# Binder replacements against a DUF2769 domain-containing protein

The target is a bacterial DUF2769 domain-containing protein.

Target sequence: MPKVAFSKENIGKCLCGECPVQVQSTCAKEKYAEAQKVQGMPTPEQVPGLYCSSGKATCQDLRWVEHCLCPGCLVWAENSLKTNHYCSRGSADQSE

Starting minibinder sequence: NPPFNKDEELARLREIRRRLKEKGKLSKREEELLKIYEKKVEKGEMDPDEFELIMEFLEAQVQ

Computed backbone of the complex, before any changes:
Amino acid sequence: MPKVAFSKENIGKCLCGECPVQVQSTCAKEKYAEAQKVQGMPTPEQVPGLYCSSGKATCQDLRWVEHCLCPGCLVWAENSLKTNHYCSRGSADQSE
Amino acid sequence: NPPFNKDEELARLREIRRRLKEKGKLSKREEELLKIYEKKVEKGEMDPDEFELIMEFLEAQVQ
Repeated sequence: MPKVAFSKENIGKCLCGECPVQVQSTCAKEKYAEAQKVQGMPTPEQVPGLYCSSGKATCQDLRWVEHCLCPGCLVWAENSLKTNHYCSRGSADQSE
Repeated sequence: NPPFNKDEELARLREIRRRLKEKGKLSKREEELLKIYEKKVEKGEMDPDEFELIMEFLEAQVQ
């Protein structure tokens, strides 16, 4: 059982869309635009976020030197996660 | 080796709450987040490394 469920609830709580690591990424912006068109449950590849559940980002233009917002994320807090930068390190299951 | 102290941890979290409120940055999300972290400290469930990450984030927010 994964530490963080890949669910609509967690997608909605996820802060990766606001995160300085990702906010200026053209790749992520395009994924956000396409994800709004998805009916039902999107796949992990379609969601530019919740990397603590799904694993490393596929976008190549993230700015990993920027501040990670994970300790300010309710998904992080509610699931007792302990690290950060899951977008570059992998999911909580892989990195914790 | 200074002890990892619940009272000190709670005081730091309460000061962050006060500073965020002063700056108009204490949203519903931040309020809920701080309640979760305060509860973990009160229960003695807060990992020192986890607390350090939390405080690094929160202190940046109050600047």

All structures and binding outcomes described here are computed predictions, not measurements.

## Round 1: A60R

What would you expect A60R to do to the starting design's binding strength, if anything?

Prediction: Probably strengthen it. In binder helix 3, A60 has no stable contact with the target, whereas the longer arginine reaches target H67 and packs against it. This extension of the interface likely explains the gain. The A60R design becomes the reference, the best design so far and the basis for the next round.

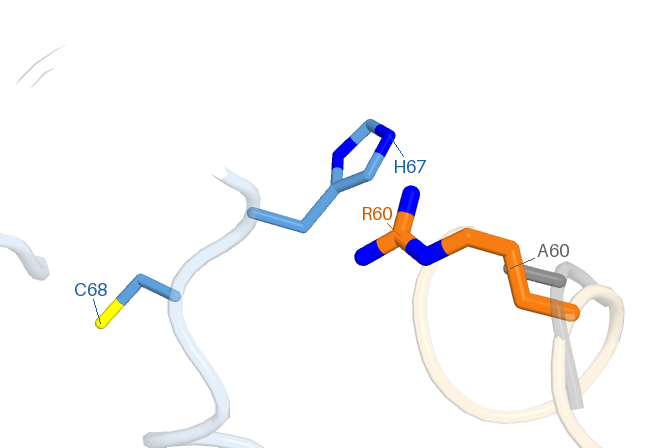
Binder A60R near target H67 and C68, with the old side chain gray, the new one orange and target residues blue. Only one of the repeated predictions is pictured each time, with dashes for its possible hydrogen bonds; a bond that most other predictions lack is treated as absent in the text.

## Round 2: R29Y/E32W/L33V

Does R29Y/E32W/L33V leave binding unchanged?

Prediction: No, binding falls sharply. In the reference, these helix 2 residues all rest against target L74. Binder R29 also meets target L15 and forms a salt bridge with E18, while binder L33 covers target G72. The variant cannot be placed reliably on the target, so its contacts offer no explanation and no single replacement can be blamed. The reference stands.

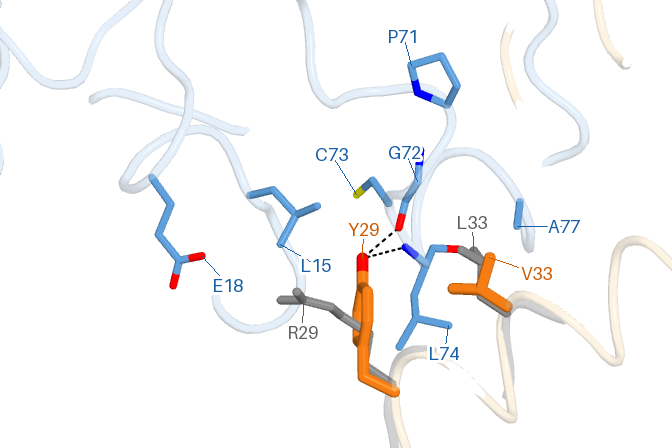
Binder R29Y and L33V with target L15, E18, P71 to L74 and A77.

## Round 3: L33I

True or false: with L33I, the binder no longer binds as well as the reference.

Prediction: False; it binds about as well. Isoleucine at this helix 2 position lies against target G72 and L74, just as leucine does. The site appears to accept either branching pattern in a nonpolar side chain of this size. The reference keeps L33.

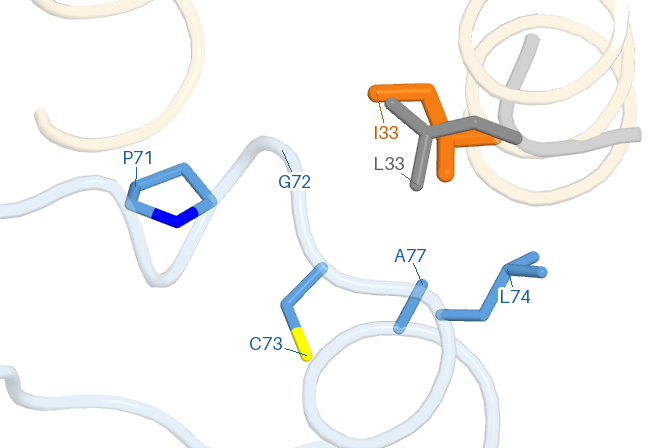
Binder L33I with target P71 to L74 and A77.

## Round 4: D47T/E50A

Hypothetically, would D47T/E50A make binding worse or better?

Prediction: Better. Binder D47, in a loop, gives up a salt bridge with target K82, and threonine makes no lasting contact in its place. In helix 3, binder E50 grazes target W76, L81 and K82, while alanine grazes only W76 and L81.

Elsewhere, binder K40 gains a hydrogen bond to target S80. Exposed salt bridges often contribute little, and smaller side chains may let the binder settle more favorably, though neither replacement is tested alone. Both are carried forward.

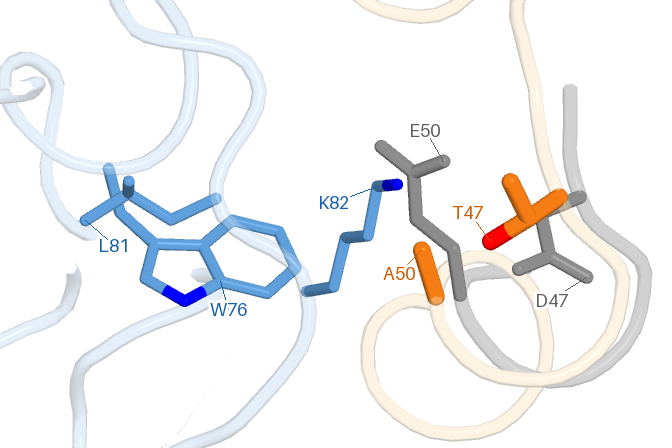
Binder D47T/E50A with target W76, L81 and K82.

## Round 5: L33I/A50N/F57I

How, if at all, would you expect L33I/A50N/F57I to change binding?

Prediction: Probably weaken it greatly. In helix 3, the ring of binder F57 spans target L69, P71 and G72, but isoleucine reaches only P71. Binder L53 also loses its packing against target T83. Binder I33 adds target C73 to its neighbors, and binder N50 merely brushes target L81 and K82.

Since L33I alone is roughly neutral, the missing ring is a likely cause, although A50N may contribute. None of these replacements is kept.

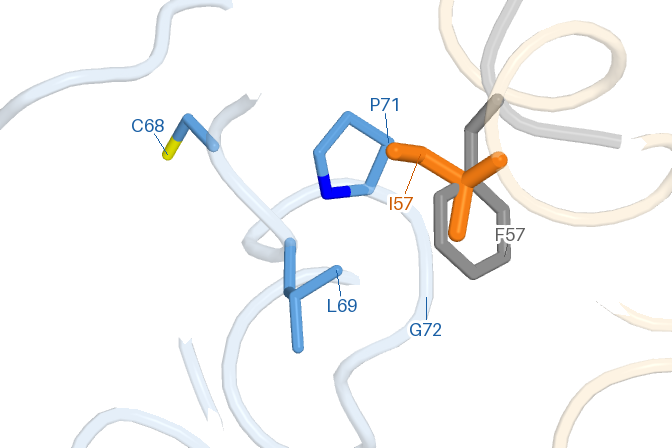
Binder F57I with target C68, L69, P71 and G72.

## Round 6: E32K/D49E

Is binding unchanged by E32K/D49E?

Prediction: Yes, essentially unchanged. Binder E32, in helix 2, sits near another negative charge, target E78. Lysine turns that pairing into a salt bridge and still packs against target L74. In helix 3, binder E49 comes just within reach of target K82.

The improved charge match brings no clear benefit, perhaps because water screens these charges. The reference stays as it is.

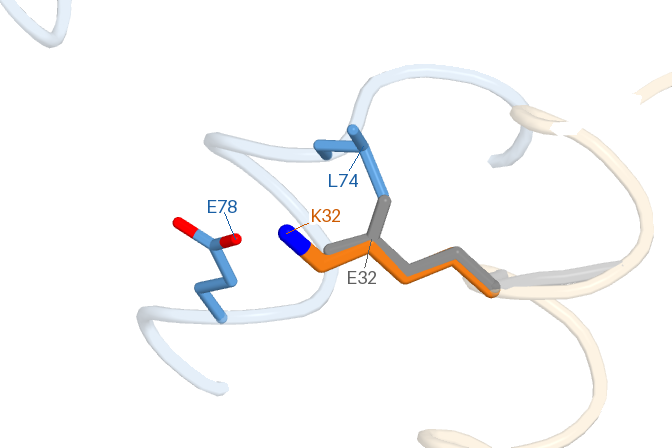
Binder E32K with target L74 and E78.

## Round 7: N1G/E42R/I54V

True or false: N1G/E42R/I54V binds less well than the reference.

Prediction: False; it binds better. Binder positions 1, at the chain's start, and 42, in helix 2, have no stable target contact before or after. In helix 3, the smaller V54 preserves the nonpolar packing of I54 against target W76. Binder R29 loses contact with target L74. These contacts do not explain the gain, and the replacements enter the reference as a group.

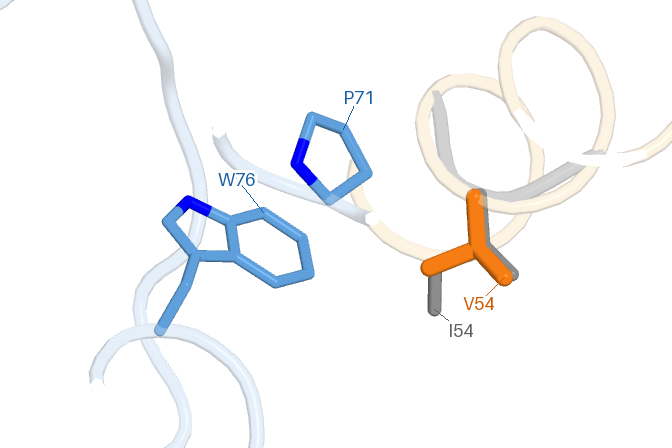
Binder I54V with target P71 and W76.

## Round 8: F57I/R60K

Would F57I/R60K make this a worse binder or a better one?

Prediction: Worse. Binder I57 holds on to target L69 and P71 but no longer covers G72. Binder K60 still leans on target H67, without the hydrogen bond that R60 makes in the current reference. Either loss in helix 3 could matter, and new packing of binder R29 against target L74 and binder L53 against target P71 does not appear to compensate. The reference retains F57 and R60.

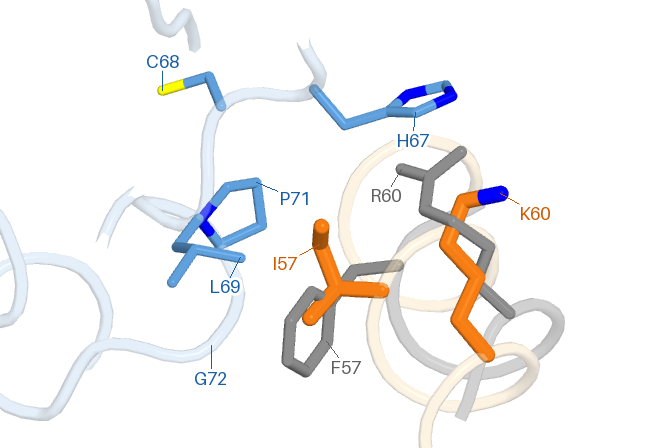
Binder F57I/R60K with target H67, C68, L69, P71 and G72.

## Round 9: D49E

What effect on binding, if any, do you expect from D49E?

Prediction: Probably none. This helix 3 replacement lengthens the side chain by a methylene group and preserves its negative charge. Neither form engages the target consistently, which fits the neutral result. The reference keeps D49.

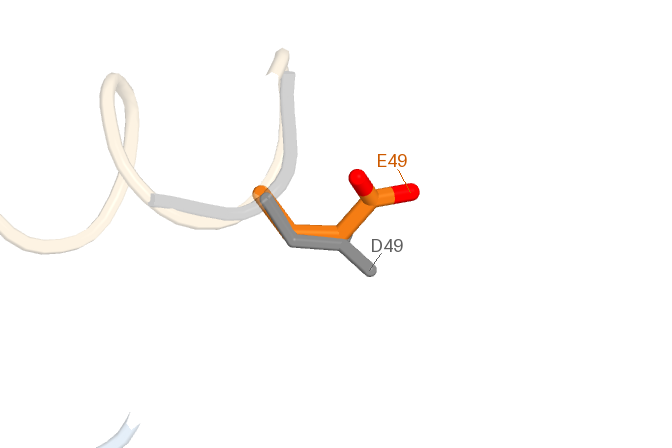
Binder D49E, with no target residue close enough to draw.

## Round 10: K40I/F57L

Does binding stay the same with K40I/F57L?

Prediction: No, it drops steeply. Isoleucine cannot supply the side-chain hydrogen bond from binder K40, in helix 2, to target S80, and it only skims target A77 and S80. Binder L57 still meets target L69, P71 and G72, and adds H67.

The lost polar contact is a plausible cause, but leucine may also fit less snugly than a flat ring despite touching the same residues. The effects cannot be separated here, and both replacements are dropped.

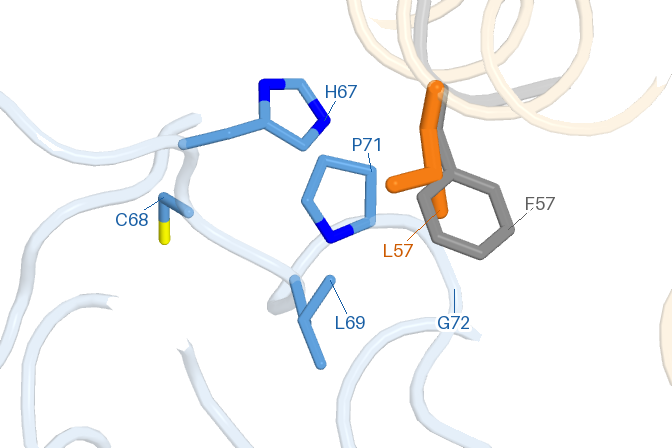
Binder F57L with target H67, C68, L69, P71 and G72.

## Round 11: I36M/Y37M/V54M

True or false: with I36M/Y37M/V54M, binding falls short of the reference.

Prediction: True, it binds less well. Binder Y37, in helix 2, hydrogen-bonds to the backbone of target P71 and packs against W76 and A77. Methionine, lacking both ring and hydroxyl, keeps none of this. Binder M36 retains target A77 and adds E78, while binder M54 stays against target W76.

Neighboring contacts change too. Binder L53 trades target T83 for P71 and W76, binder F57 loses target P71, and binder K40 gains a hydrogen bond to the backbone of target A77. Removing the tyrosine seems the likeliest cause, though it is not isolated. The reference is unchanged.

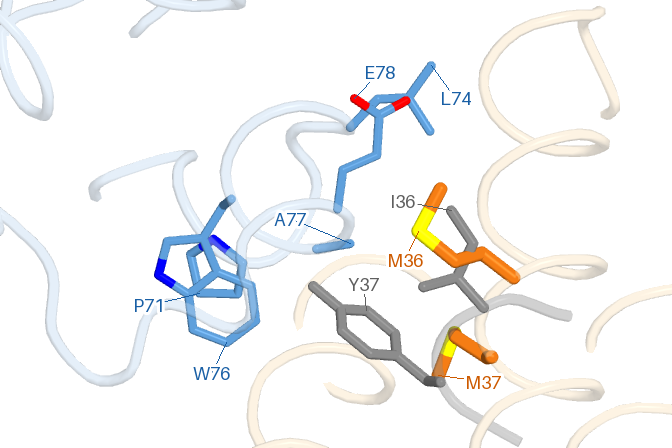
Binder I36M and Y37M with target P71, L74, W76, A77 and E78.

## Round 12: R29Q/F57I/R60S

Suppose the binder carries R29Q/F57I/R60S: is binding worse or better?

Prediction: Far worse. In helix 2, neutral Q29 loses the salt bridge from R29 to target E18 and only brushes target L74. In helix 3, binder I57 keeps just target P71, and the short S60 no longer holds target H67. The binder also shifts on the target, possibly because both helices lose anchors at once. Nothing is carried forward.

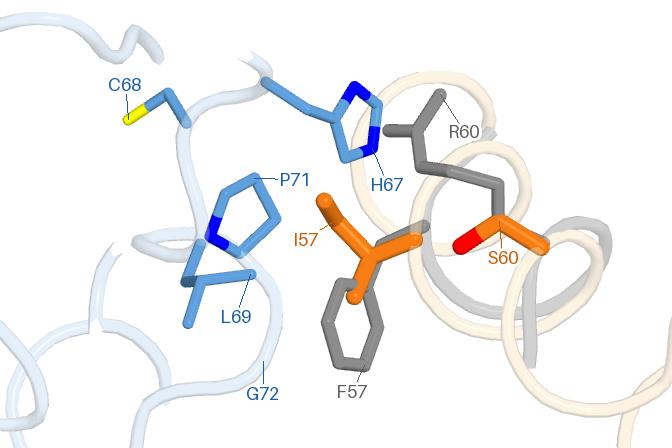
Binder F57I and R60S with target H67, C68, L69, P71 and G72.

## Round 13: L53N

What would you expect L53N to do to binding, if anything?

Prediction: Probably weaken it severely. Binder L53, in helix 3, packs against target T83, whereas asparagine makes only glancing contact with target P71 and K82. The side chains are broadly similar in size, so the loss suggests that this site needs nonpolar packing. An amide is costly to remove from water unless it finds hydrogen-bond partners. The reference keeps L53.

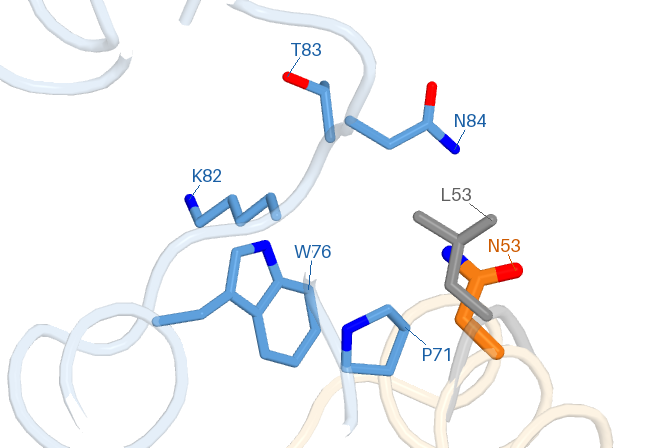
Binder L53N with target P71, W76, K82, T83 and N84.

## Round 14: K40Q

Does K40Q leave binding as it is?

Prediction: No, binding goes up. Glutamine at this helix 2 position keeps the hydrogen bond to target S80 and adds one to the backbone of target A77. Its amide can both donate and accept hydrogen bonds, which may suit these uncharged partners better than lysine does.

Elsewhere, the backbone of binder E45 gains a hydrogen bond to target K82, and binder R29 regains target L74 while losing its salt bridge with E18. K40Q joins the reference.

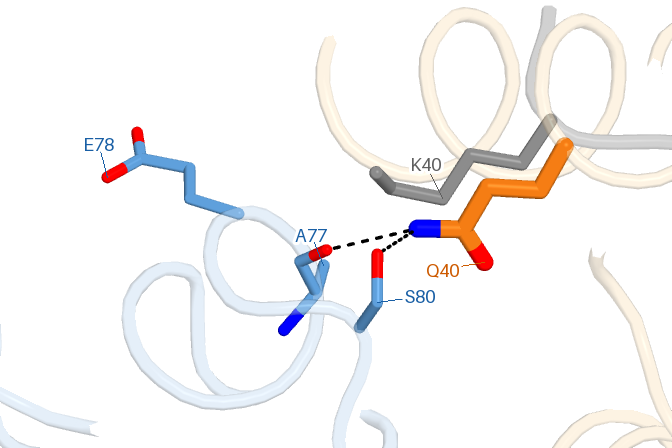
Binder K40Q with target A77, E78 and S80.

## Round 15: R29Q/Y37N/F57W

True or false: R29Q/Y37N/F57W binds the target less well than the reference does.

Prediction: True, binding is weaker. Binder Q29 only grazes target L74, where arginine packs against both L15 and L74. Binder N37 loses the tyrosine's hydrogen bond and ring packing, leaving a faint contact with target A77. Binder W57 covers target P71 and G72 but misses L69, while binder L53 picks up target P71.

Each replacement sacrifices contacts, so the result cannot tell us whether tryptophan alone would be tolerated. The reference stands.

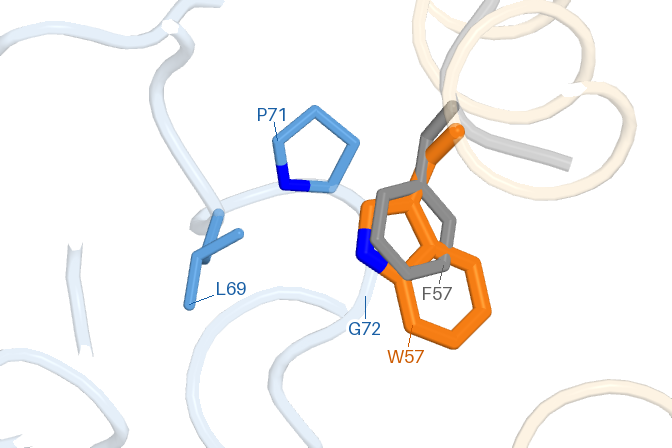
Binder F57W with target L69, P71 and G72.

## Round 16: E56D

Hypothetically, would E56D make the binder worse or better at binding?

Prediction: Neither. Although it is next to binder F57 in helix 3, position 56 has no persistent target contact with either acidic side chain. Shortening it therefore seems to matter little, and the reference keeps E56.

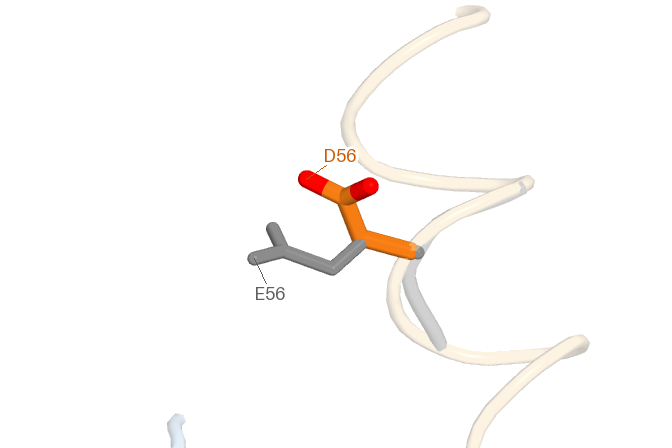
Binder E56D, with no target residue near enough to show.

## Round 17: D49E

What, if anything, would you expect D49E to do to binding in the current reference?

Prediction: Probably nothing. With K40Q now present, binder position 49 in helix 3 still finds no regular partner on the target as either aspartate or glutamate. The result agrees with round 9, and D49 stays.

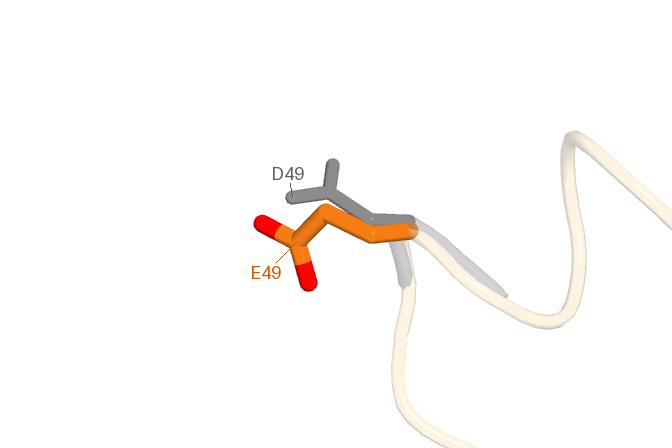
Binder D49E, with no target residue within drawing distance.

## Round 18: L53I

Would L53I make binding worse or better?

Prediction: Worse. Binder L53 now packs against target T83 and N84. Isoleucine keeps T83, loses N84 and gains target P71 and W76. It is similarly nonpolar but branches closer to the backbone, which may fit this site or helix 3 less well. Together with L53N, this suggests that shape matters here as well as nonpolar character. L53 is retained.

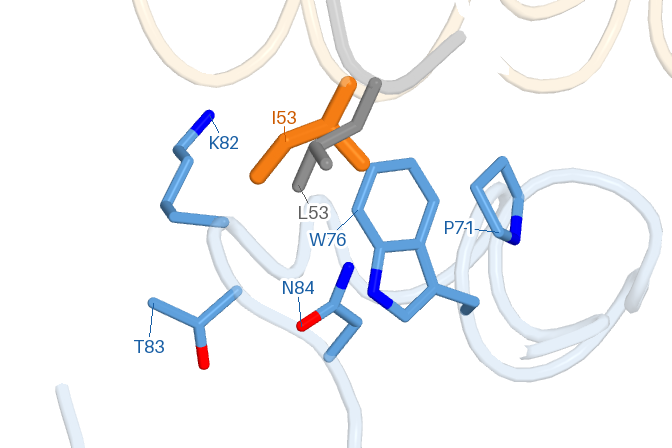
Binder L53I with target P71, W76, K82, T83 and N84.

## The final design: N1G/K40Q/E42R/D47T/E50A/I54V/A60R

The best design is the reference from round 14. It is predicted to bind far better than the starting design, and its interface is modelled with confidence.

Final sequence: GPPFNKDEELARLREIRRRLKEKGKLSKREEELLKIYEKQVRKGEMTPDAFELVMEFLERQVQ

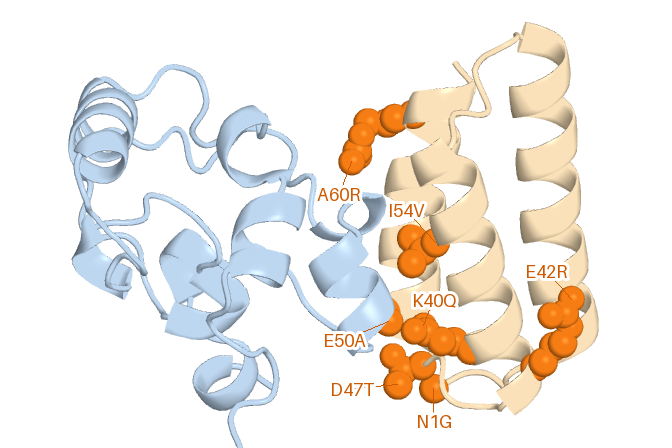
The final complex, with the target pale blue, the binder pale orange and side chains that differ from the start as orange spheres.

## What this target wants from a binder

The predictions favor nonpolar packing across the target surface from L69 to A77, supported by hydrogen bonds. On binder helix 2, that means leucine or isoleucine at 33 against target G72 and L74, I36 against target A77, and tyrosine at 37 to combine ring packing with a bond to the target P71 backbone. Glutamine is preferred at binder position 40, facing target A77 and S80. Binder R29 lays its long side chain against target L15 and L74, although it is never replaced alone.

On binder helix 3, the predictions favor leucine at 53 against target T83 and N84, a compact nonpolar residue such as valine at 54 against target W76, phenylalanine at 57 across target L69, P71 and G72, and arginine at 60 to reach target H67. Target K82 appears not to need an acidic partner: in the final model, binder T47 and A50 pack against it and the binder E45 backbone hydrogen-bonds to it.

The predictions argue most directly against asparagine or isoleucine at binder position 53. They also disfavor every combination that replaces binder R29, Y37 or F57, including those that remove R60 or put isoleucine at 40, though individual blame is uncertain. Swapping one acid for the other at binder 49 or 56, or adding a salt bridge to target E78, is expected to change little.